The target was a threonyl/alanyl tRNA synthetase SAD domain-containing protein from Acinetobacter.

Target sequence: MIKHLYLSGVTESFVEVVACTLLENGQFEIKLENTPFHPQGGGQPSDTGYIAESEVVHVAIENGTIIHLCKSAVALGRVYAKVDIQARRLHSRLHSAGHLIGHIVESYGWQPIKAQHWPNNSKVQFLATQNSEPVDSMYLETRLQAFIDADLAAKITLNENGFREIQFGELNAYPCGGTHVLSLSEVGNVKIIKMEIKKGKLTVHYALAKGILG

Starting minibinder sequence: DEDDDDEYEEFQELIRDAYMYYFQSGDEEFYKLIRAQSKAARELYEEGEDEALSELIEEYSPVLRNIIRDFIL

Predicted structure:
């Protein structure tokens, strides 16, 4: 199986266009042999950017294949592709923050079951266990900021099964196919918007804050 | 029903997460499982077969979640 370029952190490269299909809505469905674009999935939004001169507005998985929804056609063959690095950076900051929230809340006996790292709608959800303890939002925010201020380095490794793992400093490593900051200071300030419990599920809503530590 | 649409959308999220796992692991048998269940669910949803769709989701959601349980963050 080909390992796609986005898994290696590549944000621009020559790529091979293998299909280009006009859709009813006027957009073009473009397939690449190997893509630097992260598709929507794993709790992370899709990348955007350009394949040649065509704007990539969305990247999705359809029938097991990564497709790129683009504004204009691109000839088959070798072209240059560029990921929007501002959007990629924003998604990576949110995803890394989500991992920290997962780590901290899990240490209080909660089991993570779902995560979403979307601008304006980021959250991590947990199931209660017999060992669950209450988590205070200001304490969580303080713990998050301590890791970020320590600027723990990201380390990408392969585990014994060959899966990509992300580890920040000496925190536990987690298998993950998403994109992350290189060190935690890049996350910046994180605000816990609210925490709620419904039907035994704890949901932690979070966002990136402008400027100062909260 | 609104609950059926929510259930289907949650399953589609799980399918996307399972594909993200496959893109790293290269497990071709898992890929076949994902494709089969995704196709079956989409066909049942489009045909309005709500009971059959719910049964498929109830059967396979735990299987997929267990396999990818470490990739949920």
């Amino acid at each position: 199986m080909i390992k796609h370029l986005y898994l290696s952190g590549v944000t621009e490269s020559f790529v091979e266009v293998v299909a280009c299909t006009l859709l009813e809505n006027g957009q073009f469905e473009i397939k690449l042999e190997n893509t630097p674009f992260h598709p929507q999935g794993g709790g992370q939004p899709s990348d955007t950017g350009y394949i040649a001169e065509s704007e990539v507005v969305h990247v999705a998985i359809e029938n097991g294949t990564i497709i790129h929804l683009c504004k204009s056609a691109v000839a088959l063959g070798r072209v240059y592709a560029k990921v929007d690095i501002q959007a990629r950076r924003l998604h990576s900051r949110l995803h890394s923050a989500g991992h920290l929230i997962g780590h901290i809340v899990e240490s209080y006996g909660w089991q993570p079951i779902k995560a979403q790292h979307w601008p304006n709608n980021s959250k991590v959800q947990f199931l209660a266990t017999q060992n669950s303890e209450p988590v205070d939002s200001m304490y969580l925010e303080t713990r998050l900021q301590a890791f970020i201020d320590a600027d723990l380095a990201a380390k990408i490794t392969l585990n014994e099964n060959g899966f990509r793992e992300i580890q920040f400093g000496e925190l536990n490593a987690y298998p993950c196919g998403g994109t992350h900051v290189l060190s935690l200071s890049e996350v910046g300030n994180v605000k816990i918007i609210k925490m709620e419990i419904k039907k035994g599920k704890l949901t932690v809503h979070y966002a990136l804050a402008k400027g100062i530590l909260g | 029903d609104e609950d059926d649409d929510d259930e289907y959308e949650e399953f589609q999220e799980l399918i996307r997460d399972a594909y993200m796992y496959y893109f790293q692991s290269g497990d071709e048998e898992f890929y076949k499982l994902i494709r089969a269940q995704s196709k079956a669910a989409r066909e049942l949803y489009e045909e309005g077969e709500d009971e059959a769709l719910s049964e498929l989701i109830e059967e396979y959601s735990p299987v997929l979640r267990n396999i990818i349980r470490d990739f949920i963050l």

All structures and binding outcomes here were computed rather than measured, with a model's assessment of the interface standing in for experiment.

The first mutant was F23I+I72F. F23, in the binder's first helix, lay against the target's I61 and I66, while I72, in its C-terminal tail, rested on the target's P112 and I113. The pair was predicted to be strongly deleterious. No reliable binding pose emerged, so either change in hydrophobic shape could have been responsible.

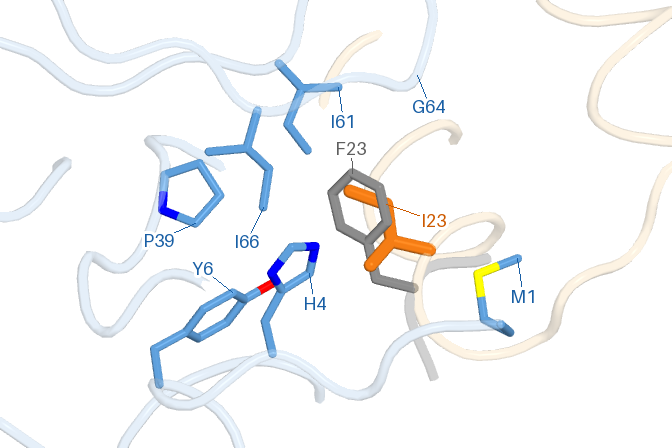
F23I near the target's I61 and I66, with the old side chain in gray, the new one in orange and target residues in blue. Dashes in these pictures mark polar contacts in a single prediction; only those that persist from model to model count as bonds in the text.

F23W+Y31L+I72V revisited both sites and changed Y31, a second-helix residue that grazed the target's N63 and G64. It was inferior by the score. V72 kept its neighbors and added a backbone hydrogen bond to the target's A115, and L31 stayed peripheral. W23 traded the target's I61 for H4, suggesting that the larger ring fitted the isoleucine patch less well.

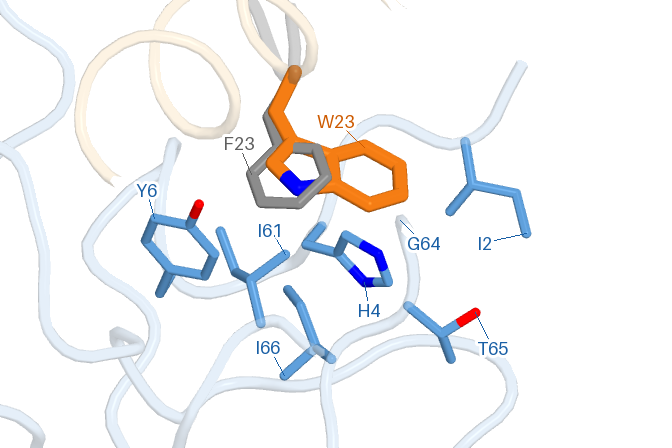
F23W with the target's H4, I61 and I66.

F71M+I72M put methionines into the tail, where F71 had nestled among the target's F163, P175 and C176, and I72 against P112 and I113. This was expected to reduce affinity. M71 no longer reached F163, and M72 let go of P112. Flexible chains probably filled these spots less well than a ring and a branched side chain.

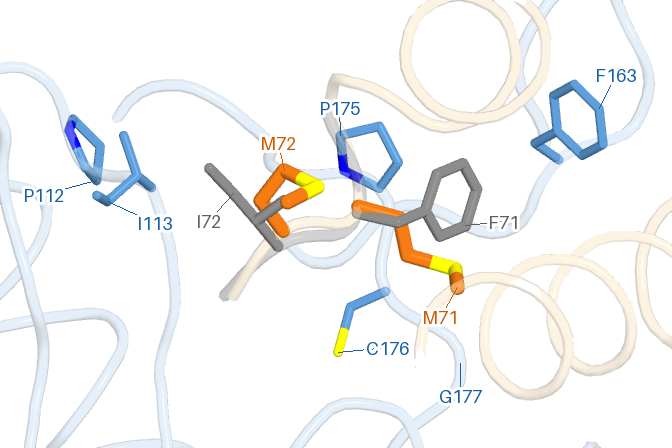
F71M and I72M with the target's P112, I113, F163, P175 and C176.

In D17F+D70G, the first-helix aspartate had hydrogen-bonded to the backbone of the target's G42, and the tail aspartate had leaned on its P175. The mutant was predicted to impair binding. F17 lay over G42 and G43 without the hydrogen bond, G70 hardly reached P175, and the binder's E13 lost its salt bridge to the target's K114. Exposed backbone may suit a polar partner better than a ring.

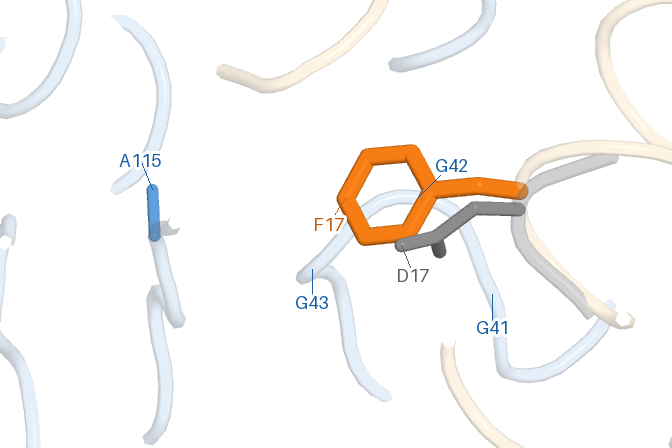
D17F beside the target's G41, G42 and G43.

E13K+L73M altered that salt-bridging glutamate and the terminal leucine, whose side chain sat among the target's H99, G102 and Y174 while its backbone bonded to H95 and H117. The prediction was deleterious. M73 exchanged G102 for A115 and V124 and added a backbone bond to H99. K13 could not pair with K114, and although the binder's E10 stepped in, placing like charges together was a plausible cost.

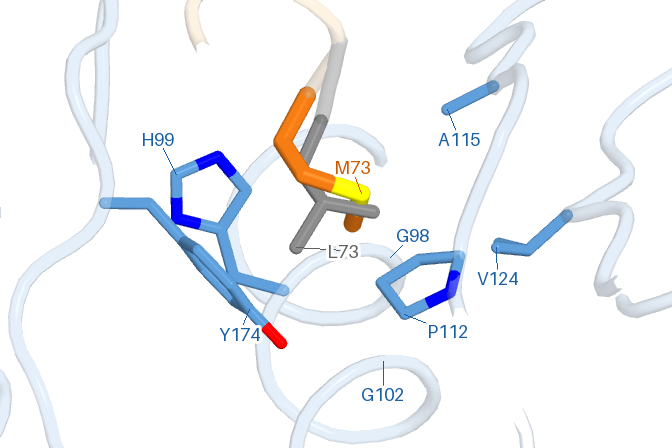
L73M among the target's H99, G102, A115, V124 and Y174.

Next came M20F+I72V. M20, in the first helix, touched the target's Y6, H38, P39 and G41, and I72 touched P112 and I113. The combination was predicted to be beneficial and became the parent sequence. F20 spread across the target's 38–42 loop, I61 and G177, while V72 formed backbone hydrogen bonds with K114 and A115. Broader packing or a closer-lying tail may have outweighed the loss of the binder's E13 salt bridge and D17 hydrogen bond.

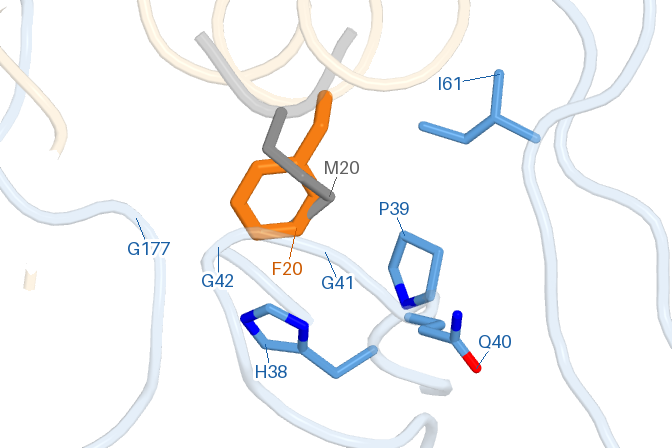
M20F against the target's H38 to G42, I61 and G177.

Y22M+L73M replaced a first-helix tyrosine that met the target's M1, along with the leucine lodged among its H99, G102, P112 and Y174. The mutant was far inferior by the score. The model could not place the binder with confidence, leaving no contacts to explain the drop.

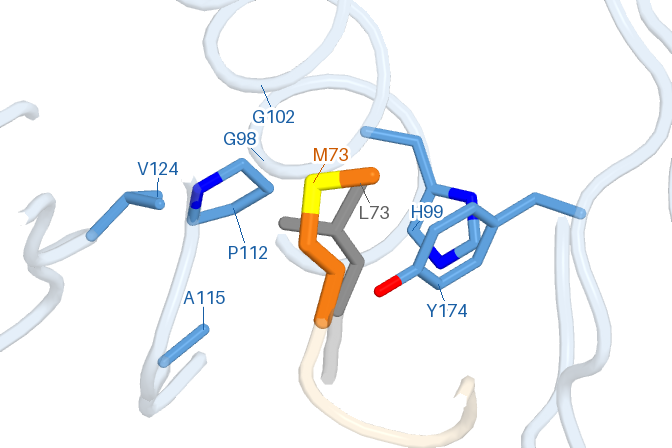
L73M with the target's H99, G102, P112 and Y174.

D17N+F20M+S38E returned methionine to the site between the target's 38–42 loop and I61. It also changed D17 and the second helix's S38, neither of which had a stable contact in the parent sequence. It was expected to enhance affinity, and all three substitutions were carried forward. N17 hydrogen-bonded to the backbone of the target's G42, E38 hovered near N63 and G64, and the binder's E13 regained K114. The restored polar contacts may have helped, and a ring at position 20 appeared dispensable.

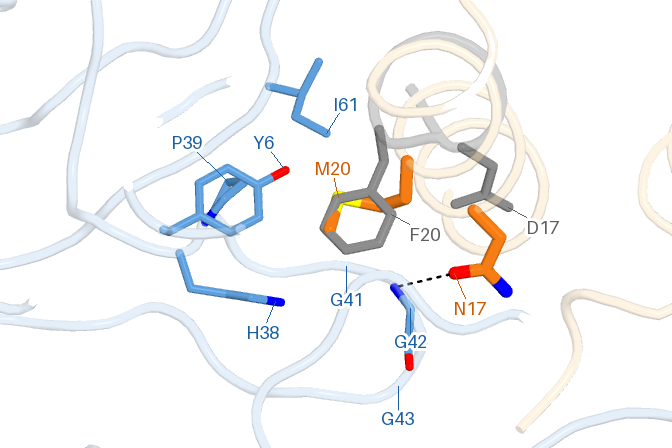
F20M and D17N with the target's Y6, H38, P39, G41, G42 and I61.

V72I+L73M changed the end of the tail. V72 had touched the target's P112 and I113 and bonded to the A115 backbone, and L73 had occupied the pocket by H99 and Y174. The pair was predicted to be neutral, and the parent sequence was retained. I72 lost the A115 bond, while M73 reached A115 and V124 and bonded to H99 through its backbone. These effects may have cancelled. Methionine's tolerance here also cast suspicion on its earlier partners, E13K and Y22M.

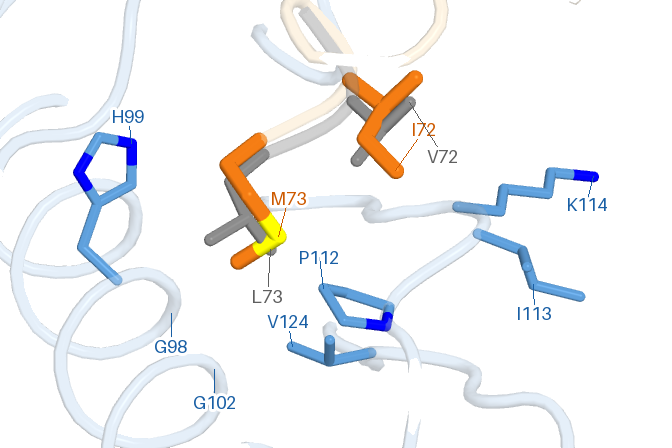
L73M and V72I with the target's H99, P112, I113 and V124.

E13D+Y31T shortened the glutamate paired with the target's K114 and replaced the tyrosine resting on its G64. This was predicted to impair binding. T31 made no lasting contact, and D13 lost the salt bridge. Aspartate has the same charge as glutamate, but its shorter chain probably left it out of reach.

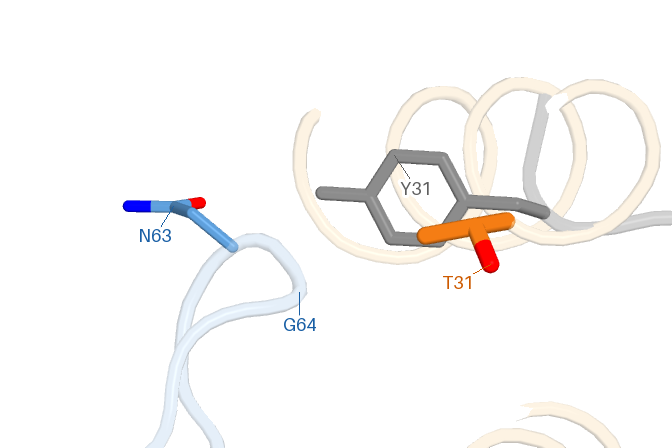
Y31T near the target's N63 and G64.

Y19F+R35H involved both helices. Y19 had lain against the target's I61 and G64 and hydrogen-bonded to the G64 backbone, while R35 had bonded to the N63 backbone. A large reduction in affinity was expected. F19 preserved the packing but lacked the hydroxyl, and H35 only skimmed the loop. Losing both backbone bonds was the likely cause, though their shares could not be separated.

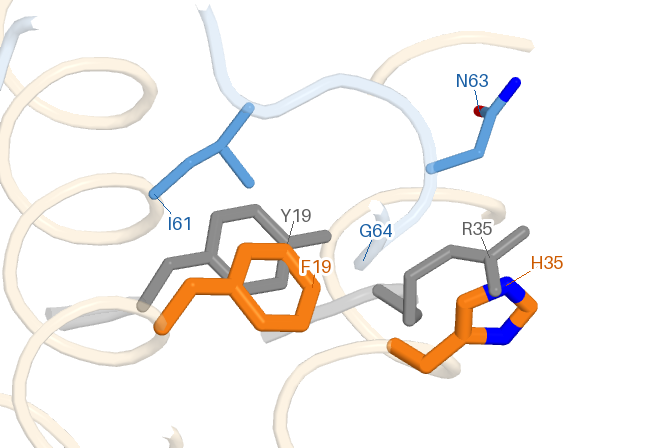
Y19F and R35H with the target's I61, N63 and G64.

Y31L+R35Q addressed the same target loop, where Y31 touched G64 and R35 both touched and hydrogen-bonded to N63. It was superior by the score and became the parent sequence. L31 made little contact, but Q35 preserved the backbone bond. The binder's E38 now bonded to that backbone too, and its Y19 gained contact with N63. Smaller side chains may have let the loop settle closer, even as the binder's M20 lost the target's Y6, H38 and P39.

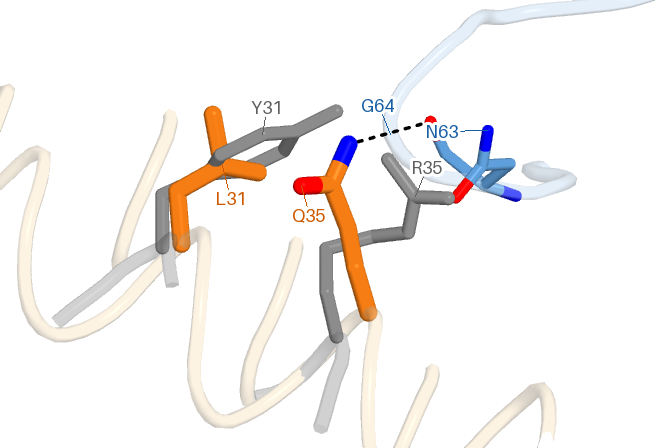
R35Q and Y31L beside the target's N63 and G64.

In E10L+Q24N+E38R, E10 had formed a salt bridge with the target's K114, and E38 had bonded to its N63 backbone. Q24, in the first helix, had pressed against the target's F163 and R164 and bonded to the backbones of R164 and C176. The mutant was predicted to be highly deleterious. L10 lost the salt bridge, and the shorter N24 kept R164 but missed F163 and C176. R38 paired with the target's E62, apparently too little compensation, as the binder's Q35 also lost its N63 bond.

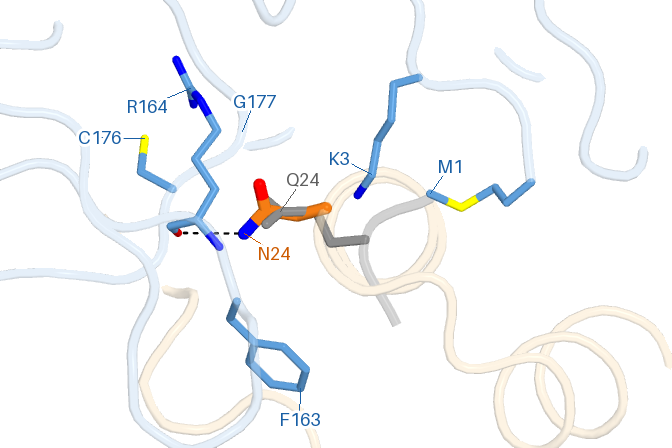
Q24N with the target's K3, F163, R164 and C176.

Q24R+L73N replaced the glutamine bridging the target's R164 and C176 and the leucine seated by its H99 and Y174. It was predicted to impair binding severely. No dependable pose was found. An arginine beside the target's R164 and a polar amide in a leucine's pocket were both plausible liabilities.

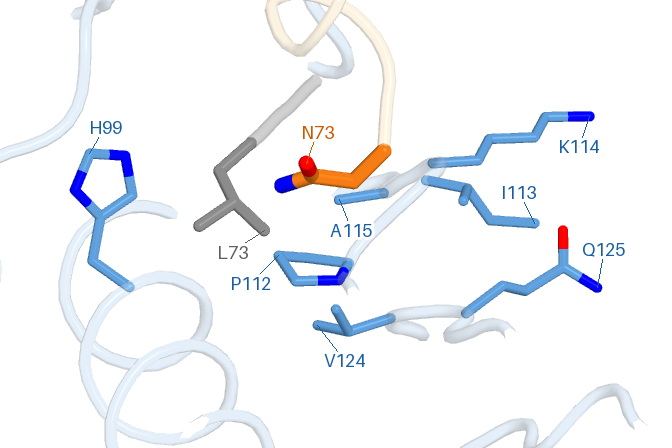
L73N, overlaid on the parent sequence's pose, with the target's H99, P112, A115 and V124.

Q24E+E38K+V72A changed that same glutamine, the glutamate bonded to the target's N63, and the valine on its P112 and I113. The result was markedly inferior by the score. A72 retained the valine's contacts. E24 kept only F163, probably because a carboxylate cannot donate hydrogen bonds to backbone carbonyls as an amide can. K38 paired with the target's E62, while the binder's Y19 and Q35 lost their bonds to the neighboring loop.

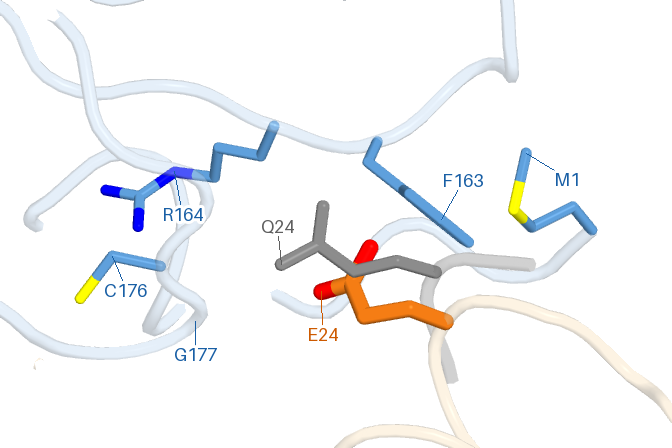
Q24E with the target's F163, R164 and C176.

E13Q+Q35H altered the residues that held the target's K114 by a salt bridge and its N63 backbone by a hydrogen bond. Affinity was expected to fall sharply. Neutral Q13 only brushed K114, and H35 touched N63 without bonding to it. The binder's Q24 and F71 also slipped off the target's F163, hinting that the disturbance spread across the interface.

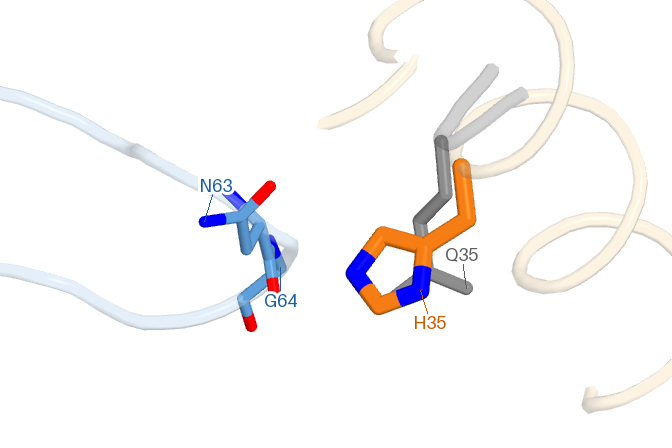
Q35H beside the target's N63 and G64.

R16Q+Y21H+E38R changed R16, which lay along the target's Q40 and G41, Y21, which met its F163, and E38, which bonded to its N63 backbone. The prediction was strongly deleterious. H21 still touched F163 and R38 hydrogen-bonded to N63, but Q16 largely withdrew. The binder's E10 also lost K114 and its Q24 lost F163, so several small losses may have added up.

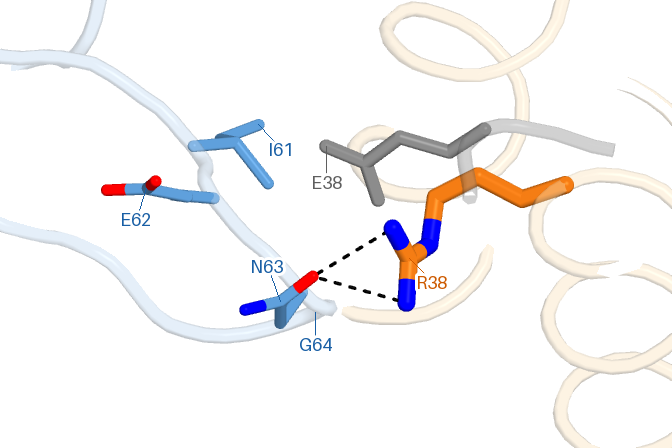
E38R with the target's I61, E62, N63 and G64.

M20Y+F71E replaced the methionine touching the target's G41, I61 and G177 and the phenylalanine among its F163, P175 and C176. This was predicted to impair binding substantially. Y20 packed widely and hydrogen-bonded to the target's H38 and the backbones of G41, G177 and G178. E71 bonded to the G177 backbone but lost F163, and the binder's E10, R16 and N17 all lost contacts. A charge in a hydrophobic site, or polar groups costly to strip of water, may have outweighed the new bonds.

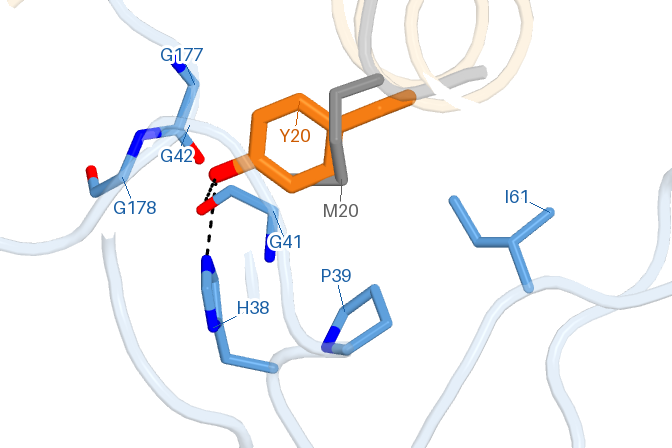
M20Y with the target's H38, G41, I61, G177 and G178.

The best design was the one reached with Y31L+R35Q. It differed from the start by D17N+Y31L+R35Q+S38E+I72V, and was predicted to bind far better, with a confidently modelled interface.

Final sequence: DEDDDDEYEEFQELIRNAYMYYFQSGDEEFLKLIQAQEKAARELYEEGEDEALSELIEEYSPVLRNIIRDFVL

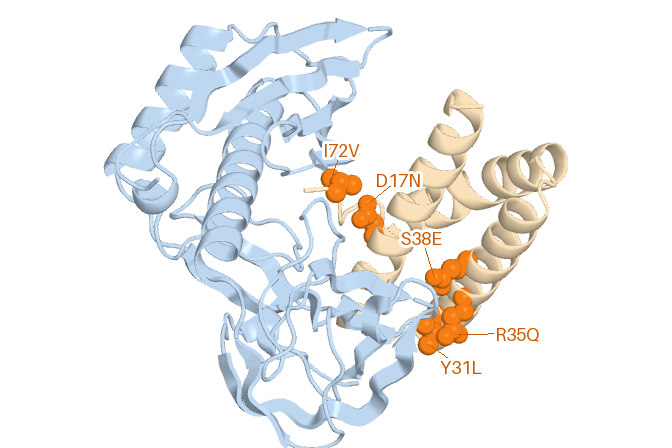
The final complex, with the target in pale blue, the binder in pale orange and side chains that differ from the start as orange spheres.

Because substitutions always came in groups, preferences at single positions remained inferences. The predictions favored a binder that combined hydrophobic anchors with hydrogen bonds to the target's exposed backbone. In the first helix, that meant F23 on the target's I61 and I66, methionine or phenylalanine at position 20, and Y21 against the target's F163. In the tail, it meant F71 by the target's F163 and P175, valine or isoleucine at position 72 on P112 and I113, and leucine, or possibly methionine, at position 73 by H99 and Y174.

Among the binder's polar residues, the predictions favored Q24 for the target's R164 and C176 backbones, N17 for G42, the Y19 hydroxyl for G64, and Q35 and E38 for N63. They also favored glutamates at positions 10 and 13, long enough to reach the target's K114.

Predicted binding suffered in every mutant that replaced the binder's E13, F23, Q24 or F71, put histidine at position 35, or put a positive charge at position 38. New salt bridges and hydrogen bonds did not rescue mutants that gave up established contacts elsewhere.